Engineer: The target is the NinB protein: MIGGMIGTAEEIIHWLFEQPKGEQLYEINERKRKRTLTQNAYYWAMLNQLGRVLKMPTSELHFRMLKEHAPYEVVSVRSDIDVSGYFRYFEEIGTGFAGGREFTHYRVYKGSSHMDSAEFSRLIDGAREECEAQGISVLTREEIARLRYVEVEG

The starting design is a 69-residue minibinder: VSDDDATAVPRRRVTLPDGRVLNFSGLLNSAGDVLIVRLRLREDLSPAEEREYIRVMDRVIDEFEREAR

This is the structural model for those sequences.
Amino acid sequence: MIGGMIGTAEEIIHWLFEQPKGEQLYEINERKRKRTLTQNAYYWAMLNQLGRVLKMPTSELHFRMLKEHAPYEVVSVRSDIDVSGYFRYFEEIGTGFAGGREFTHYRVYKGSSHMDSAEFSRLIDGAREECEAQGISVLTREEIARLRYVEVEG
Amino acid sequence: VSDDDATAVPRRRVTLPDGRVLNFSGLLNSAGDVLIVRLRLREDLSPAEEREYIRVMDRVIDEFEREAR
């Protein structure tokens, strides 16, 4: 058993025809590029500048960017459990009752450290737009695109 | 199962009338009580979809606990 296959749709189709017939299951996912350390540094630099101008903590600005631009999960947790030790970026959206117990429903936003390059570029674009609205100098579109071509994982 | 520490995370797929698929997974304690249920999203839910999730969630929690007990 190999650890997987990476290829175009046509390459994957050919690979599948080469596999033994049977009940073996395969999972096929769209491959996504990971965000880079340079993208991360640029994003936080913009939030620091915004924080100075708006007199707001960078953590609050980050949460605003996540709420506007990040993917999220909906998570239901038994109401007697304090979620602040488990979730970092979340909002309560309601309660329900199941199994004789009350549950609290949350939106839990994907933290930037878990984002792929495309997801993170949406945060960068949001922060850049806010910087421009505040008159803060930012990288050009071309310079930002150059950041997206650099892959770093360690 | 007697000495097995590895437990498959219970999962449930629910297809909405508009064709969107909701994927749920649960975390239970050793007594079989549901502590957490997650809905994995590809994209943002509309307010109507969030209400449907909440309605479906109560049923999903009951099913996870029934299967575990």

How does it sit?

Analyst: Every structure and outcome here is a computed prediction, with no experiment behind it. The binder's third strand pairs with a target strand, its L35, V37 and L39 making backbone hydrogen bonds to target R78, S76 and V74. The binder's first helix lies across target A98, F103 and H105, and the intervening loop meets target Y72.

Engineer: The first round is L35F/V37F. Both residues join the strand pairing, and L35 also touches target I81. Is this predicted to improve on the start?

Analyst: No, it is a step backward, and the start remains the current lead. The variant cannot be placed reliably on the target. Perhaps one or both rings crowd the paired strands.

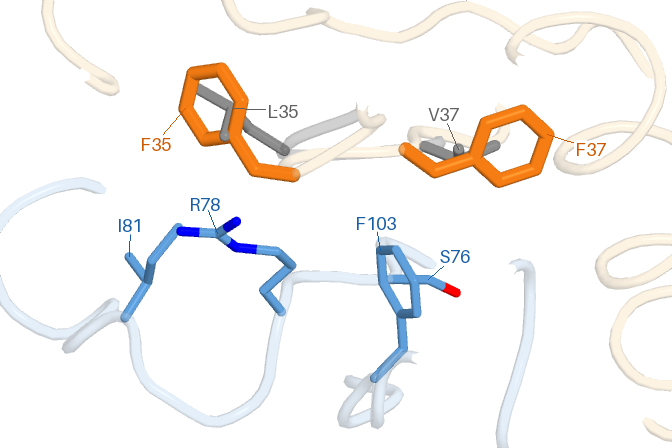
Binder L35F/V37F near target S76, R78, I81 and F103, with old side chains gray, new ones orange and target residues blue. The close-ups each come from a single predicted structure, whose polar contacts are dashed; the text follows the consensus of the predictions, so the two can differ.

Engineer: In the binder's helix, D58 rests against target A98. How does D58E alter the interaction?

Analyst: The predicted interaction is greatly enhanced, and this becomes the current lead. E58 lies against target H105 and hydrogen-bonds to it, although binder D44 loses its packing with target Y72. The extra methylene probably lets the carboxylate reach the histidine.

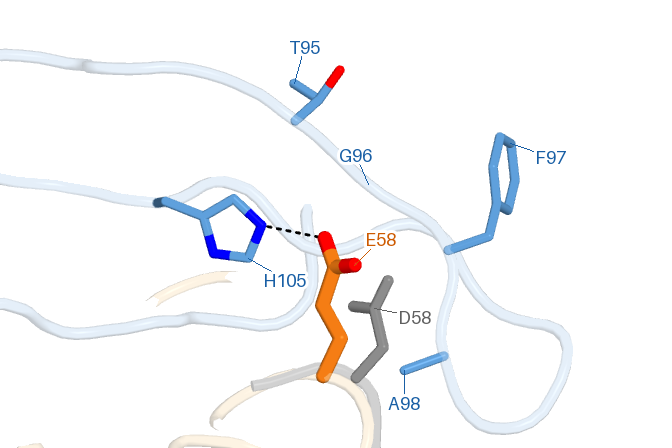
Binder D58E with target T95, G96, F97, A98 and H105.

Engineer: Binder loop residue D3 has no consistent partner, while D33 forms a salt bridge with target R101. Is D3L/D33E likely to make the binder stickier?

Analyst: No, predicted binding is about unchanged, so neither substitution is kept. L3 meets target Y86 and E33 bridges target R78 and R101, but binder L45 loses its hydrogen bond to target Y72. Gains and losses may cancel.

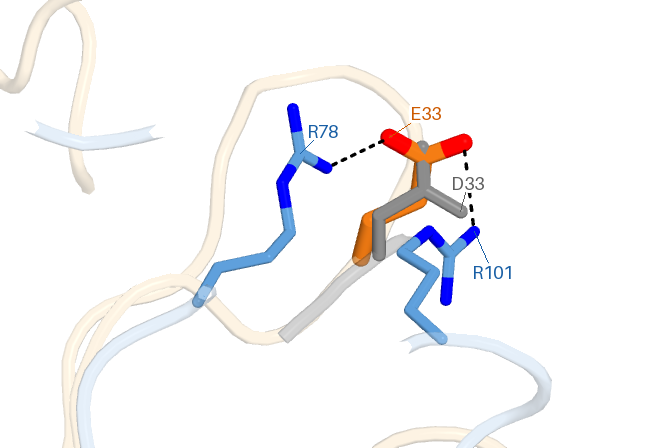
Binder D33E beside target R78 and R101.

Engineer: Binder D44 only grazes target A70 and Y72, while D62 touches target A98 and hydrogen-bonds to the G99 backbone. True or false: D44E/D62S would boost affinity.

Analyst: False; predicted affinity stays about level, and the lead stands. E44 still only skims target Y72, and S62 keeps the bond to G99, suggesting that a hydroxyl can serve there too.

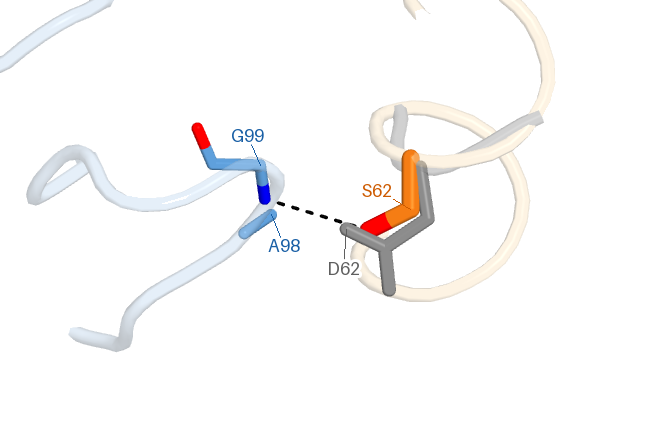
Binder D62S next to target A98 and G99.

Engineer: Binder loop residue N29 brushes target R78, and D33 pairs with target R101. Would N29D/D33E be an improvement?

Analyst: No, it is predicted to be roughly equal and is set aside. Both new acids form salt bridges with target R78, and E33 retains R101. Such charge pairs may barely repay the cost of shedding water.

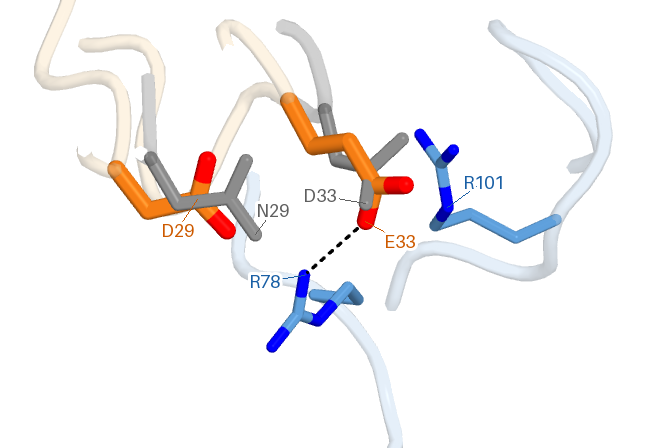
Binder N29D/D33E with target R78 and R101.

Engineer: M57, in the binder's helix, sits against target V74 and S76. What does M57F do to the interaction?

Analyst: It sharply diminishes the modelled interaction, so methionine stays. F57 contacts target S76, F103 and H105, while binder E58 loses its hydrogen bond to H105 and binder L41 leaves target Y72 and E73. The rigid ring seems to shift an interface that flexible methionine fits.

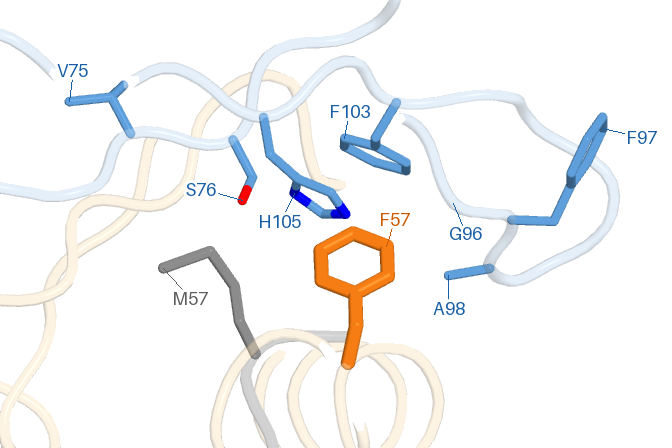
Binder M57F among target S76, F103, H105 and their neighbours.

Engineer: Binder V34 touches target F103, and binder R38 forms a salt bridge with target E73. Is V34F/R38L likely to be stickier?

Analyst: No, it is predicted to be far less sticky and is dropped. No dependable bound arrangement emerges. Extra bulk at 34, the missing charge at 38, or both could be responsible.

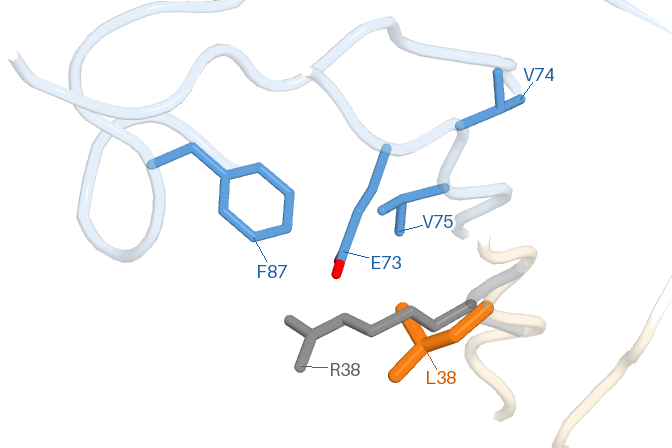
Binder R38L near target E73, V74, V75 and F87.

Engineer: True or false: D33Y, replacing the binder aspartate paired with target R101, would raise affinity.

Analyst: False; predicted affinity falls steeply, and D33 stays. The variant's placement is too uncertain to assign contacts. Since glutamate is tolerated here, the position probably favors a negative charge beside the target's arginines over a large neutral ring.

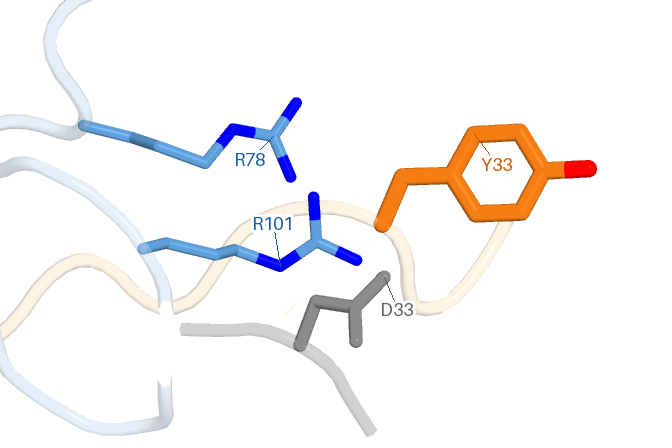
Binder D33Y, laid onto the earlier design's pose, with target R78 and R101.

Engineer: Binder I54 contacts target I93 and H105, and binder M57 contacts target V74 and S76. Is I54F/M57H predicted to beat the current lead?

Analyst: No, it falls behind. F54 keeps the same partners, but H57 moves to target H105, and binder E58 loses contact with that histidine. Displacing E58 may be the cost, though neither substitution is isolated.

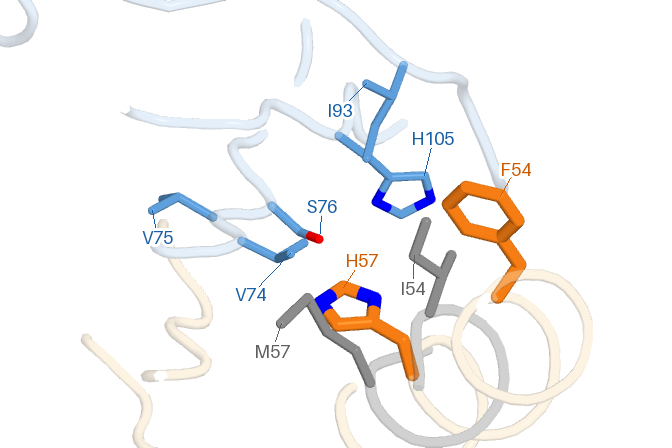
Binder I54F/M57H with target V74, S76, I93 and H105.

Engineer: On the binder's strand, R38 pairs with target E73, and L39 packs and hydrogen-bonds with target V74. How does R38M/L39K change the interaction?

Analyst: The predicted interaction is much weaker, and the lead holds. M38 touches target V75 but cannot form the salt bridge, and K39 loses the backbone bond. This end of the strand pairing appears to loosen.

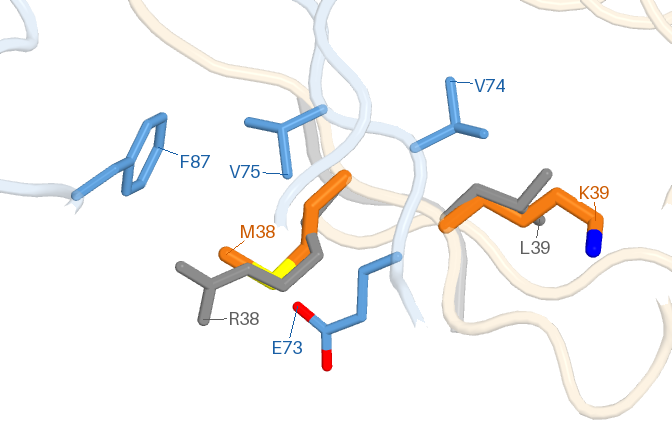
Binder R38M/L39K opposite target E73, V74, V75 and F87.

Engineer: Binder V1 has no lasting contact, and M57 lies against target V74 and S76. Would V1M/M57F make a stickier binder?

Analyst: No, it is expected to be far less sticky and is discarded. M1 finds no stable partner. F57 presses into the target around G96, F103 and H105, and binder L41 again leaves target Y72 and E73. Given its result alone, M57F is the likely cause.

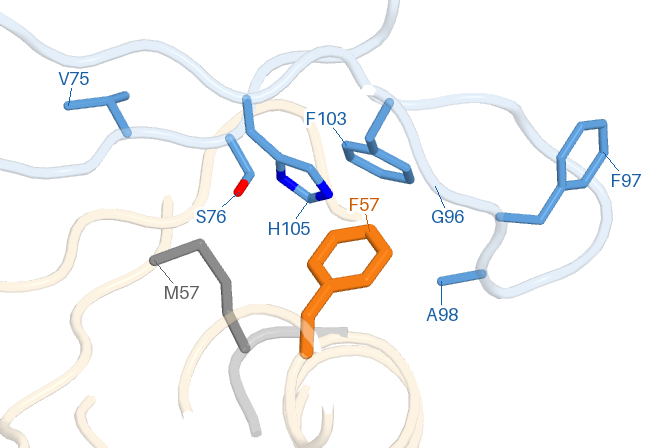
Binder M57F with target S76, G96, F97, A98, F103 and H105.

Engineer: Binder D3 lacks a regular partner, and D44 only skims target A70 and Y72. True or false: D3L/D44P would boost affinity.

Analyst: True, predicted affinity goes up, and both join D58E in the current lead. L3 settles against target Y86 and binder V1 against target I81, while P44 hardly meets target Y72. Leucine may bury nonpolar surface and proline may stiffen the loop, but D3L gives no net gain alongside D33E, so it cannot take sole credit.

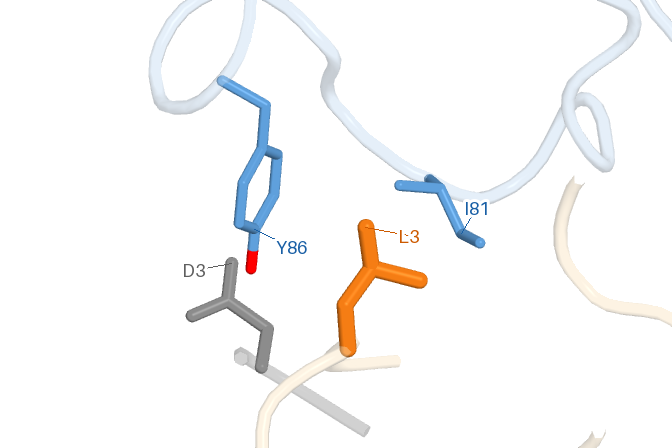
Binder D3L near target I81 and Y86, with the earlier binder laid onto the variant's pose.

Engineer: Binder V34 sits in a loop against target F103. Is V34M an improvement?

Analyst: No, the prediction is a step backward, so valine stays. M34 still touches F103, and binder L41 loses contact with target E73. The contacts explain little, though a compact side chain may fit better here.

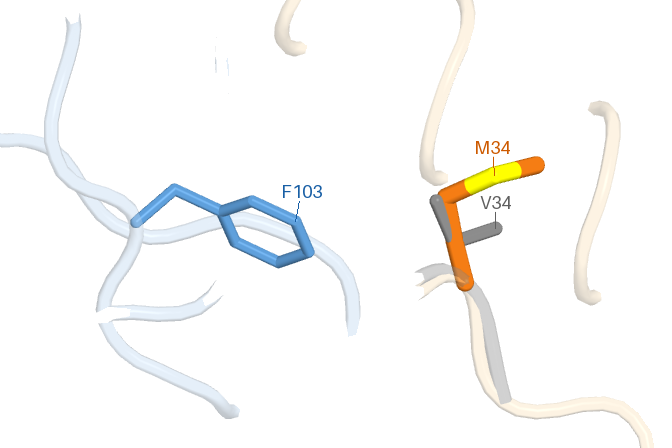
Binder V34M beside target F103.

Engineer: Binder strand residue I36 rests on target V75 and V77, and P44 just brushes target Y72. How does I36M/P44R affect the interaction?

Analyst: The computed interaction is enhanced, making this the current lead. M36 keeps both valines and reaches target F87. R44 hydrogen-bonds to the backbone of target K67, E68 and A70 and lies along E68, H69 and Y72. Arginine plausibly suits the free carbonyls at that helix end, but either substitution could supply the gain.

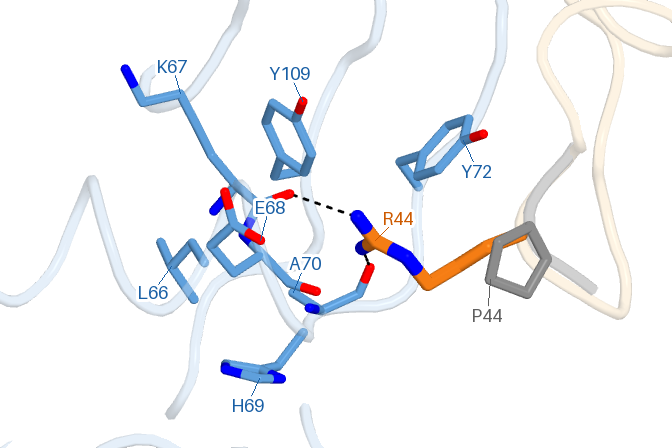
Binder P44R with target K67, E68, H69, A70 and Y72.

Engineer: Binder L3 now touches target I81 and Y86, while R44 holds that helix end. Is L3S/R44Y likely to be stickier?

Analyst: No, it is predicted to be less sticky, and the lead is retained. S3 has no stable contact, and binder V1 also lets go. Y44 touches target Y72 and bonds to the H69 backbone, but arginine's network is gone. Either loss could matter.

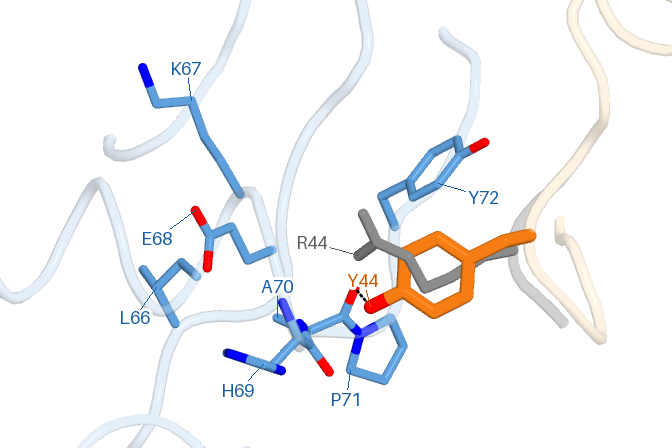
Binder R44Y near the target stretch from L66 to Y72.

Engineer: Binder L39 shares a backbone hydrogen bond with target V74. True or false: L39G would increase affinity.

Analyst: False; predicted affinity goes down, so leucine stays. G39 loses that bond and scarcely reaches target E73 and V74. Glycine's flexibility probably frays the strand, so even a backbone contact can depend on the side chain.

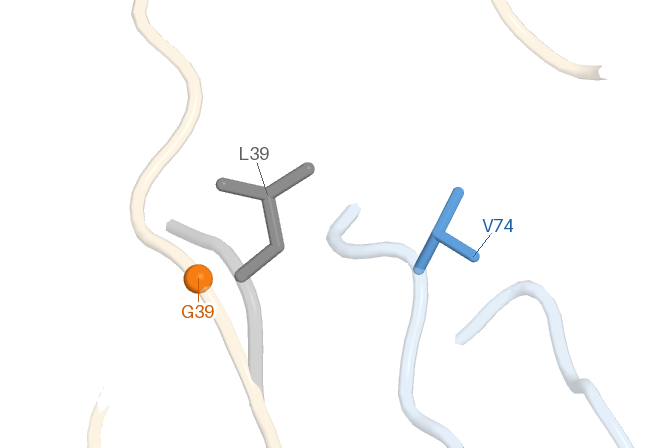
Binder L39G opposite target V74.

Engineer: Binder L45 bonds through its backbone to target Y72, and binder I61 lies against target A98 and F103. Does L45M/I61Y improve on the current lead?

Analyst: No, it is predicted to be worse and is not kept. M45 adds packing with target Y72 and V74, and Y61 keeps the same partners. However, binder V34 leaves target F103, and binder D33 loses its bridges to target R78 and R101. Tyrosine may crowd that loop, though this round cannot separate the substitutions.

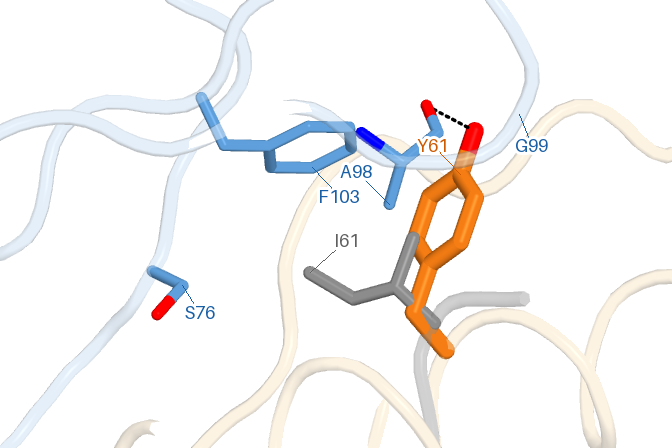
Binder I61Y among target S76, A98, G99 and F103.

Engineer: Binder S2 grazes target Y86, while L3 contacts target I81 and Y86, with a backbone hydrogen bond to the latter. How does S2I/L3K alter the interaction?

Analyst: It leaves the predicted interaction essentially unaltered, and the lead stands. Binder K3 and V1 disengage, but I2 takes over leucine's contacts. Apparently either position can supply the hydrophobic side chain.

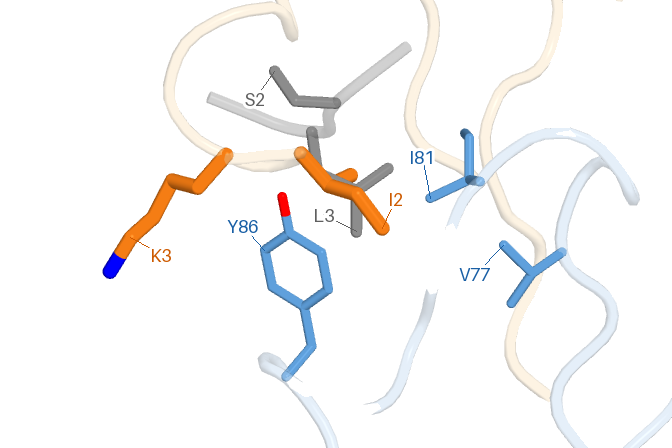
Binder S2I/L3K near target V77, I81 and Y86, with the earlier binder laid onto the variant's pose.

Engineer: Which design ranks best overall?

Analyst: The one carrying D3L/I36M/D44R/D58E, which has a confidently predicted interface and ranks far above the start: VSLDDATAVPRRRVTLPDGRVLNFSGLLNSAGDVLMVRLRLRERLSPAEEREYIRVMERVIDEFEREAR

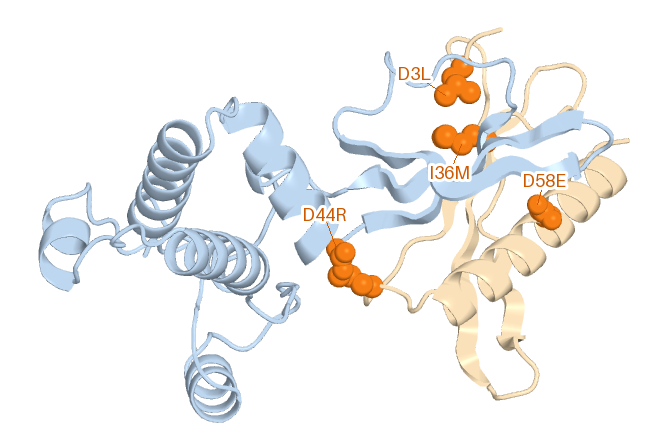
The whole final complex, with the target pale blue, the binder pale orange and side chains that differ from the start as orange spheres.

Engineer: What does this target want from a binder?

Analyst: The predictions favor an intact strand pairing of binder L35, V37 and L39 with target R78, S76 and V74. Between them, binder M36 covers target V75, V77 and F87, and binder R38 offers a positive charge to target E73. On the binder's helix, the clearest preference is glutamate at 58, long enough to reach target H105, next to flexible methionine at 57.

In the binder's loops, they favor an acid at 33 facing target R78 and R101, and compact valine at 34 against target F103. A hydrophobic residue at 2 or 3 covers target I81 and Y86, and arginine at 44 meets the target's helix end, although support for these, as for M36 and R38, comes only from paired substitutions.

They disfavor phenylalanine at binder position 57, tyrosine at 33, methionine at 34 and glycine at 39. Variants with aromatic rings at 34, 35, 37, 44, 54 or 61, or lysine at 39, also fare worse, with the blame less certain. Extra salt bridges to target R78 bring no evident benefit, and new contacts appear worthwhile only when the strand and helix stay seated.